# A Minibinder Against Phosphoheptose Isomerase, Change by Change

The target is phosphoheptose isomerase, a bacterial enzyme.

Target sequence: MKKRTTIWLIDIDGTVCEDIPNEQAYLFGAAKPLPGALEKVKEFYERGDRVTFFTSRTSEHAEITEAWLKNHGFPFESVCYNKPRINEGEEYHWIDNKSVYSSYLPEGLR

Starting binder sequence: SEREELSKELYKLYRKLRKELRKAKKKGSKESFREIEKEVMKDFKKLGKKYPGYAKEMLSYYKIFLVIMKMNRRN

The structures and the binding changes below all come from a computational model that scores predicted interfaces; none of them has been measured.

## Target Tyr26, His61 and Asn71

The first trial makes two changes to the template, the best design so far: Lys8Asp on helix 1 and Ile68Ala on helix 3. Lys8 packs against target Tyr26, and Ile68 against target Glu63 and Ala67. What is your verdict on the pair: a help, a hindrance, or neither?

A hindrance, and a large one, by prediction. Asp8 and Ala68 keep only light contact with those same residues, and binder Glu4 loses its hydrogen bond to Tyr26. Both new side chains are shorter, which probably costs contact, though the trial can't divide the blame. The template stays as it was.

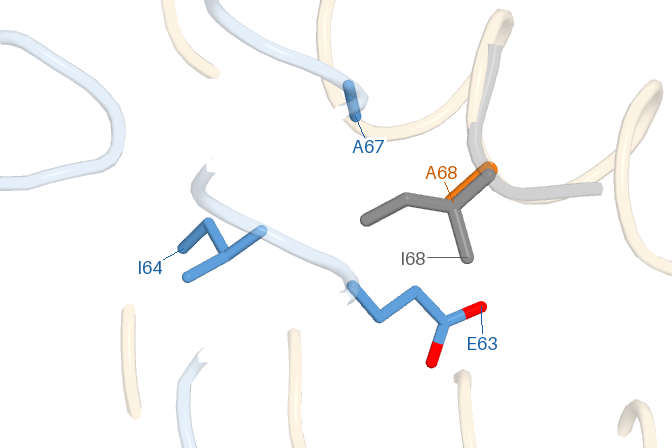
Close-up of Ile68Ala, with the old side chain in gray, the new one in orange, and target residues Glu63, Ile64 and Ala67 in blue. The close-ups each come from a single predicted structure, whose polar contacts are dashed; the description keeps to bonds found in a majority of the models.

Next come Tyr11Phe on helix 1 and Lys63Leu on helix 3. Tyr11 packs on target Ala25 and Tyr26 and hydrogen-bonds to target His61; Lys63 only grazes target Asn71. With both changes, would the binder hold the target more firmly?

No, about as firmly as before, the model predicts. Phe11 still packs on Ala25 and Tyr26 but has no hydroxyl with which to reach His61. Leu63 grazes Asn71 just as lysine did. The ring may matter more here than the hydroxyl. The template is unchanged.

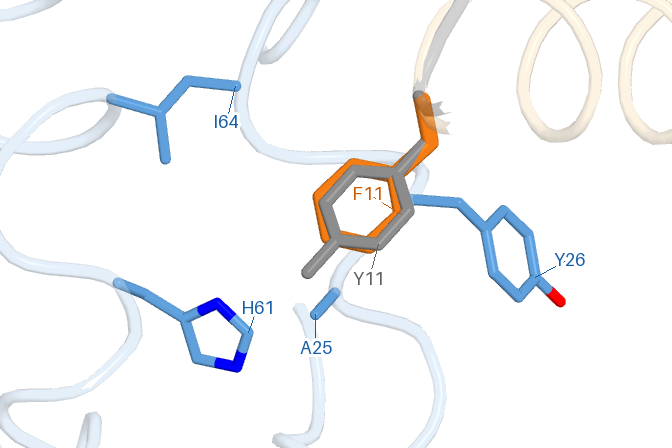
Close-up of Tyr11Phe, with target residues Ala25, Tyr26, His61 and Ile64.

Now consider Leu59Ala and Val67Ile, both on helix 3. Leu59 has no steady contact with the target, while Val67 packs on target Ala67, Lys70 and Asn71. Are they worth making?

Probably, yes: a plain gain in binding is predicted, and both changes are carried into the template. Ile67 packs on the same three residues, Ser60 gains a hydrogen bond to Asn71, and binder Ile68 now reaches target Ile64. Isoleucine is slightly larger than valine and may fill its site better, but the trial doesn't separate the two changes.

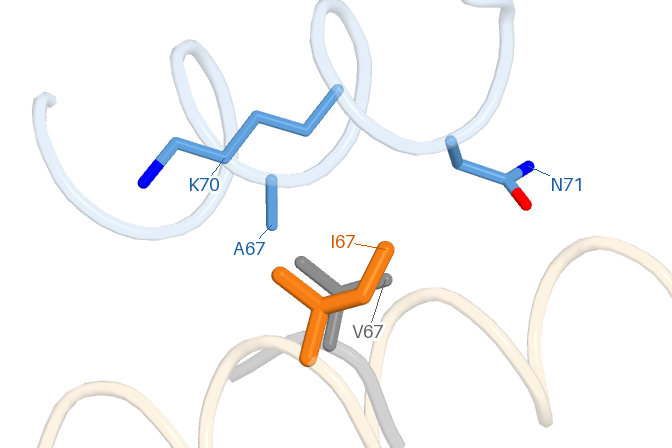
Close-up of Val67Ile, with target residues Ala67, Lys70 and Asn71.

The next pair is Ser7Ala on helix 1 and Met71Lys on helix 3. Ser7 lightly touches target Tyr26, Leu27 and Ala30; Met71 lightly touches target Glu63, Ala67 and Lys70. Is there any binding penalty?

None; the prediction is a plain bonus, and both changes join the template. Lys71 forms a salt bridge with target Glu66, although it also sits near the like-charged Lys70. Ala7 keeps the light contacts of serine. The new charge pair is the likelier source of the gain, but the changes were made together.

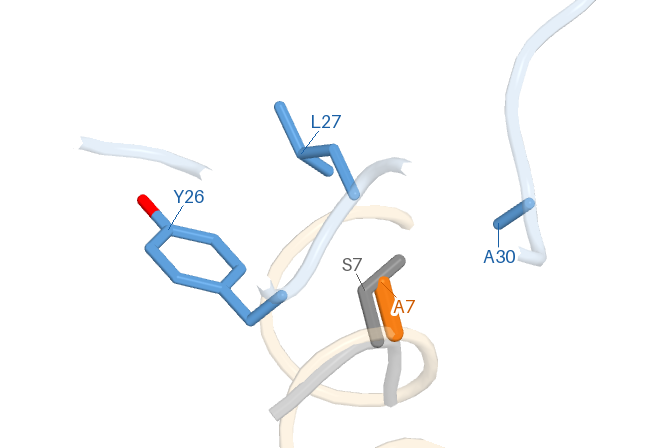
Close-up of Ser7Ala, with target residues Tyr26, Leu27 and Ala30.

## The Gly29 to Lys32 loop and target Ile64

Two helix 3 changes follow: Tyr61His and Ile64Asn. Tyr61 packs on target Gly29, Ala30 and Ile64; binder Ile64 packs on target Gly29, Ala67, Trp68 and Asn71. How would these change the binder's engagement with the target?

They are predicted to weaken it greatly. His61 keeps only a hydrogen bond to Asn71. Asn64 hydrogen-bonds to Asn71 and to the backbone of Ala67, and packs on Lys70. The whole pose shifts, and Arg3 loses its salt bridge with target Glu18. More polar side chains probably suit this largely nonpolar patch poorly. The template stands.

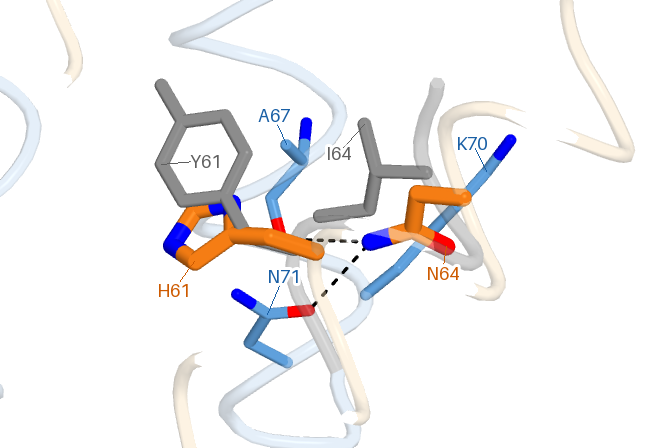
Close-up of Ile64Asn and Tyr61His, the old binder laid onto the new pose, with target residues Ala67, Lys70 and Asn71.

On helix 1, the trial is Arg3Pro with Arg18Ser. Arg3 forms a salt bridge with target Glu18, hydrogen-bonds to the backbone of Ala30 and packs on Lys32, despite the like charge. Arg18 forms a salt bridge with target Glu63. Predict the consequence for target engagement.

Probably weaker engagement, by a plain margin. Pro3 makes no steady contact, and Ser18 keeps only a hydrogen bond to Glu63. Two pairings of opposite charge are gone, which probably explains the fall. The template is kept.

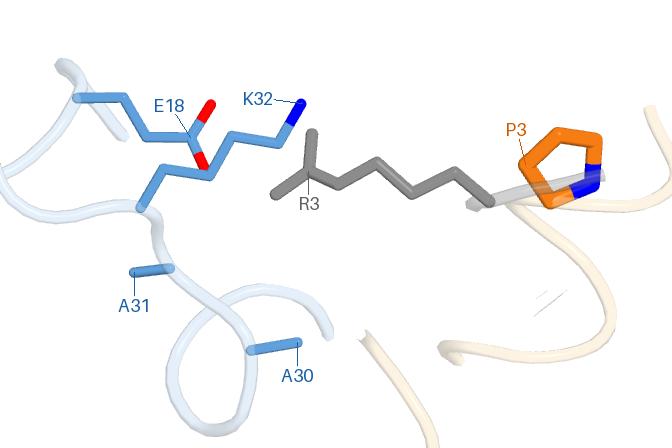
Close-up of Arg3Pro, with target residues Glu18, Ala30, Ala31 and Lys32.

Helix 1 again: Tyr11Ser and Tyr14Trp. Tyr11 packs on target Tyr26. Tyr14 packs on target Ile64 and hydrogen-bonds to its backbone. Would you call this pair a help, a hindrance, or neither?

A hindrance, predicted to be large. Ser11 still packs on Tyr26, and Trp14 packs on both Glu63 and Ile64, but the hydrogen bond to the Ile64 backbone is gone. Its loss may outweigh the extra aromatic bulk, although the smaller Ser11 could also contribute. The template doesn't change.

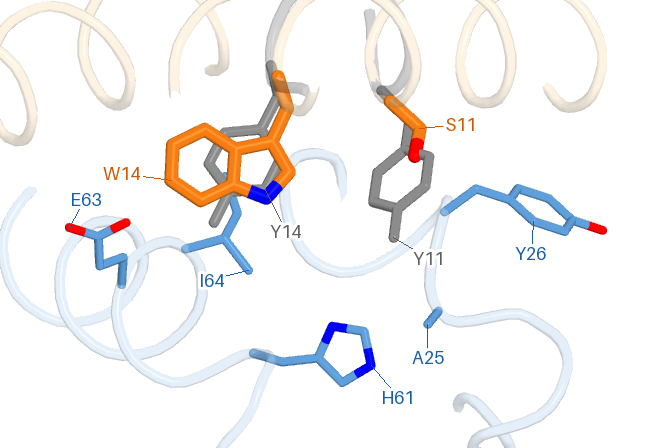
Close-up of Tyr14Trp and Tyr11Ser, with target residues Ala25, Tyr26, His61, Glu63 and Ile64.

Suppose the binder carried Tyr14Asp on helix 1 and Leu66Met on helix 3. Tyr14 has the Ile64 contacts just described, and Leu66 has no steady contact with the target. Would the grip be firmer?

No, plainly less firm, by prediction. Asp14 merely brushes Ile64 and makes no hydrogen bond to it, while Met66 touches nothing steadily. A small, charged side chain is probably a poor partner for isoleucine, and Glu63 nearby is also negative. The template remains.

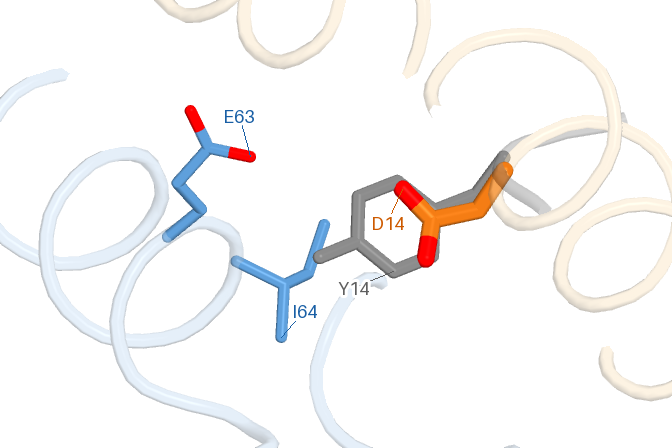
Close-up of Tyr14Asp, with target residues Glu63 and Ile64.

## Target Glu63, Ala67 and Asn71

Thinking about Ser60Thr and Ile68Val on helix 3: worth it? Ser60 hydrogen-bonds to target Asn71 through both its backbone and its side chain, and Ile68 packs on target Glu63 and Ala67.

Probably not; binding is predicted to fall sharply. Thr60 only skims Gly29, Asn71 and His72, and Val68 keeps Glu63 but not Ala67. At the far end, Arg3 and Glu4 also lose hydrogen bonds. Valine's smaller size may explain the lost Ala67 contact, but the contacts don't show which change does more harm. Neither is kept.

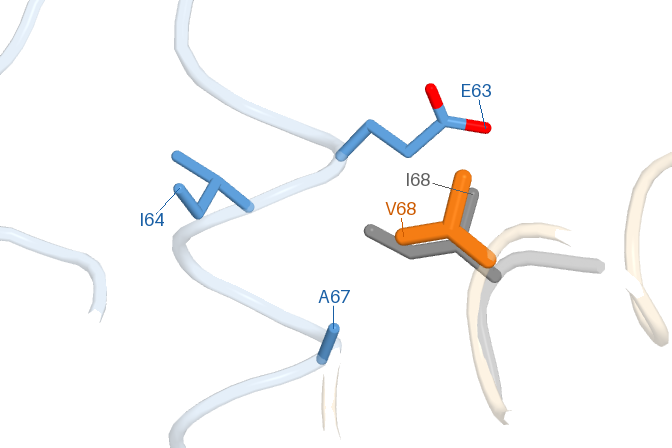
Close-up of Ile68Val, with target residues Glu63, Ile64 and Ala67.

Take Tyr14Phe on helix 1 with Asn72Gln on helix 3. Tyr14 packs on target Ile64 and hydrogen-bonds to its backbone; Asn72 hydrogen-bonds to target Glu63. Is there a binding penalty?

Yes, a large one is predicted. Phe14 still packs on Ile64 but can't make the hydrogen bond, and Gln72 has no steady contact. Ser60 also loses its hydrogen bonds to Asn71. Lost polar pairings are the likely cause, with the share of each change unknown. The template is untouched.

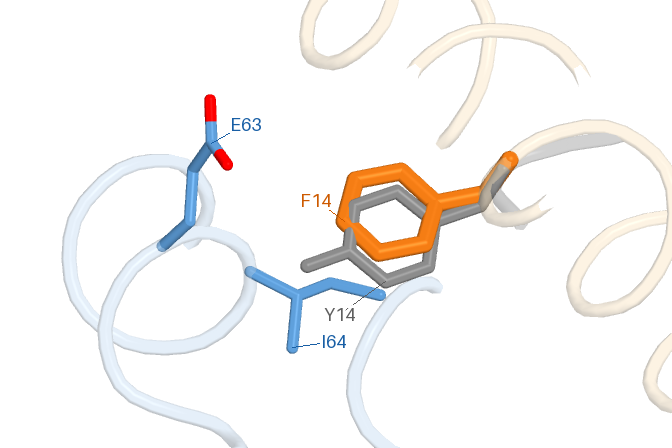
Close-up of Tyr14Phe, with target residues Glu63 and Ile64.

How would Arg3Met on helix 1 and Tyr61Asn on helix 3 change engagement? Arg3 holds target Glu18, the Ala30 backbone and Lys32, and Tyr61 packs on target Gly29, Ala30 and Ile64.

They are predicted to weaken it plainly. Met3 barely meets Ala30, and Asn61 has only slight contact with Gly29 and Ala30. Methionine has no charge to offer Glu18, and asparagine lacks the ring of tyrosine; either loss could account for the fall. The template holds.

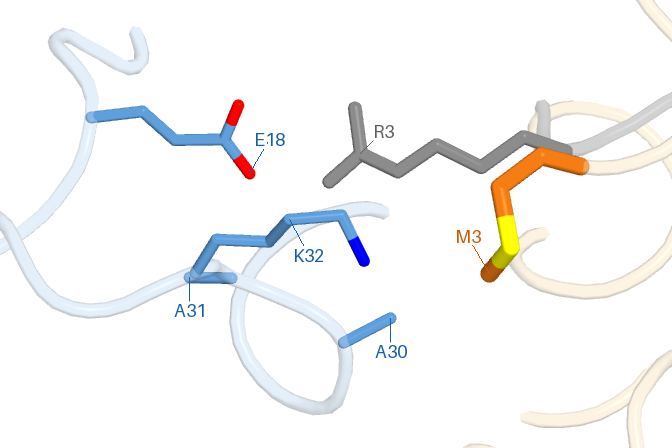
Close-up of Arg3Met, with target residues Glu18, Ala30, Ala31 and Lys32.

Predict what Tyr61Gln and Ile67Tyr, both on helix 3, do to engagement. Tyr61 packs as before, and Ile67 packs on target Ala67, Lys70 and Asn71.

Probably much weaker engagement. Gln61 hydrogen-bonds to the backbone of Gly29 and packs on Ala30, but no longer on Ile64. Tyr67 loses Asn71, and binder Ile64 lets go of Gly29 and Ala67. The bulkier Tyr67 may fit badly beside its neighbors, though Gln61 could share the blame. The template stays.

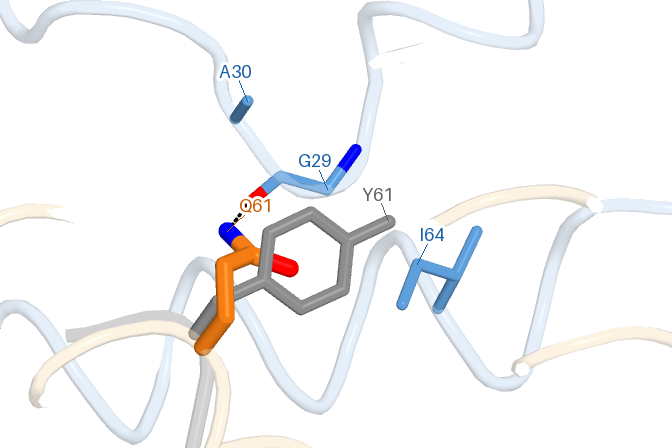
Close-up of Tyr61Gln, with target residues Gly29, Ala30 and Ile64.

Your verdict, please, on Tyr14Val on helix 1 with Asn72Gln on helix 3. The old residues hydrogen-bond to the target's Ile64 backbone and to Glu63 respectively, and Tyr14 also packs on Ile64.

A hindrance, again predicted to be large. This time Gln72 keeps its hydrogen bond to Glu63, so losing that bond can't be the reason. Val14 only grazes Ile64, and Ser60 again loses Asn71. Valine is smaller than tyrosine and has no hydroxyl, which probably matters. The template is as before.

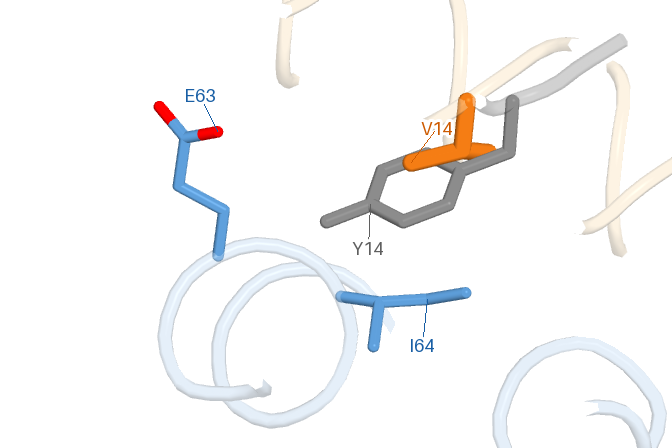
Close-up of Tyr14Val, with target residues Glu63 and Ile64.

## Target Glu63 and the outer contacts

With Arg18Met on helix 1 and Ile68Phe on helix 3, would the binder hold on more firmly? Arg18 forms a salt bridge with target Glu63, and Ile68 packs on Glu63 and Ala67.

No, plainly less firmly, the model predicts. Phe68 keeps both of isoleucine's contacts. Met18 packs on Glu63 but can't pair with its charge, which is a likely part of the loss. Ser60 also releases Asn71. Neither change is carried forward.

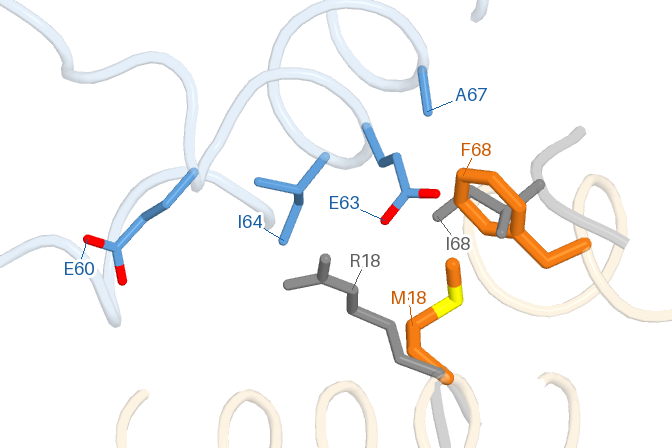
Close-up of Ile68Phe and Arg18Met, with target residues Glu60, Glu63, Ile64 and Ala67.

Is it worth trying Glu4Tyr on helix 1 with Ile68Leu on helix 3? Glu4 packs on target Tyr26 and hydrogen-bonds to it; Ile68 packs on target Glu63 and Ala67.

Probably not; a plain fall in binding is predicted. Tyr4 just skims Gln24, Tyr26 and Leu27, and Leu68 touches its old partners only lightly. Leucine matches isoleucine in size, so shape may matter here, but the effects of the two changes can't be separated. The template persists.

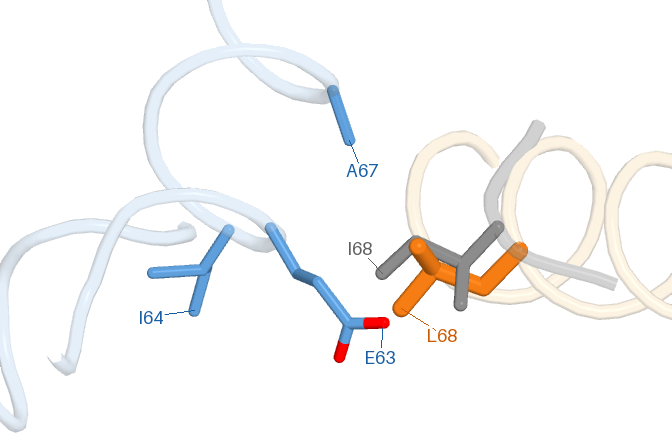
Close-up of Ile68Leu, with target residues Glu63, Ile64 and Ala67.

Would Arg3Met and Arg18His, both on helix 1, carry a penalty? The two arginines form salt bridges with target Glu18 and Glu63.

Yes, a large one, by prediction. Met3 barely reaches Ala30, and His18 keeps a hydrogen bond to Glu63 but not the salt bridge. Tyr11 gains a hydrogen bond to His61, evidently too little to compensate. Weakened charge pairing is the probable reason. Both arginines stay.

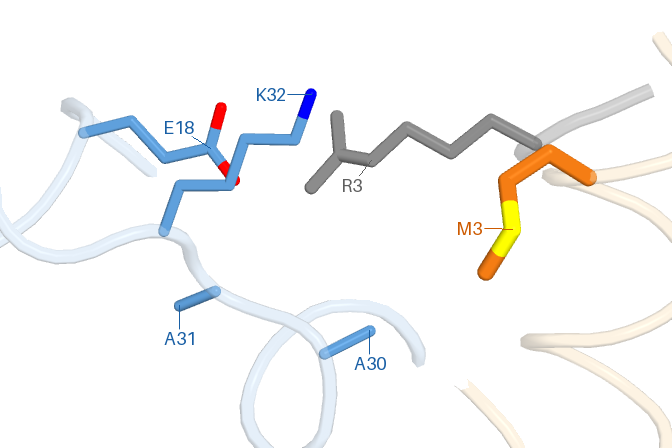
Close-up of Arg3Met, with target residues Glu18, Ala30, Ala31 and Lys32.

How would Ala59Leu and Lys63Asn on helix 3 alter engagement? Ala59 has no steady contact, and Lys63 only grazes target Asn71.

They are predicted to leave it about the same. Leu59 still touches nothing steadily. Asn63 packs on Asn71, while Tyr61 loses Ile64; the two shifts may offset each other. The template is not replaced.

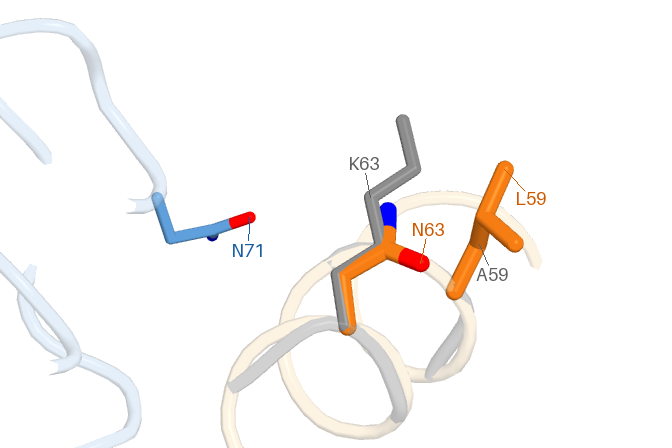
Close-up of Lys63Asn and Ala59Leu, with target residue Asn71.

The overall best is therefore the template with Leu59Ala, Val67Ile, Ser7Ala and Met71Lys, predicted to bind far better than the starting design.

Final binder sequence: SEREELAKELYKLYRKLRKELRKAKKKGSKESFREIEKEVMKDFKKLGKKYPGYAKEMASYYKIFLIIMKKNRRN

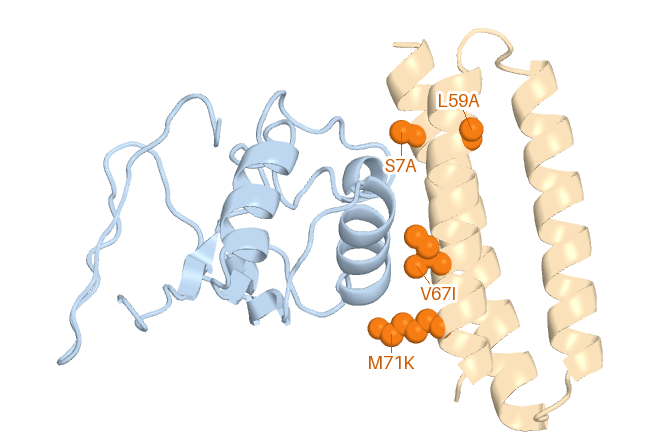
The whole final complex, with the target in pale blue, the binder in pale orange, and the side chains that differ from the start as orange spheres.

## What this target wants from a binder

On helix 1, the predictions favor arginine at positions 3 and 18, facing target Glu18 and Glu63. Every replacement tried lost a salt bridge and came with a predicted fall, though always alongside another change. They also favor tyrosine at 14, which both packs on target Ile64 and hydrogen-bonds to its backbone. Trp, Asp, Phe and Val all lost that bond and fared worse; Asp is the clearest case, since its partner change touched nothing. At 11, an aromatic ring seems to be enough.

On helix 3, they favor tyrosine at 61 and isoleucine at 64, 67 and 68, against Gly29, Ala30, Ile64 and Ala67. Polar replacements at 61 and 64 did poorly, as did Ala, Val, Leu and Phe at 68, all in paired trials. Lysine at 71 can pair with Glu66, and Ser60 and Asn72 are best left to their hydrogen bonds. Positions 59 and 63 look tolerant.

The things to avoid are giving up a charge partner for Glu18 or Glu63, putting an acid at 14, and trading nonpolar bulk for polar groups in the middle of helix 3.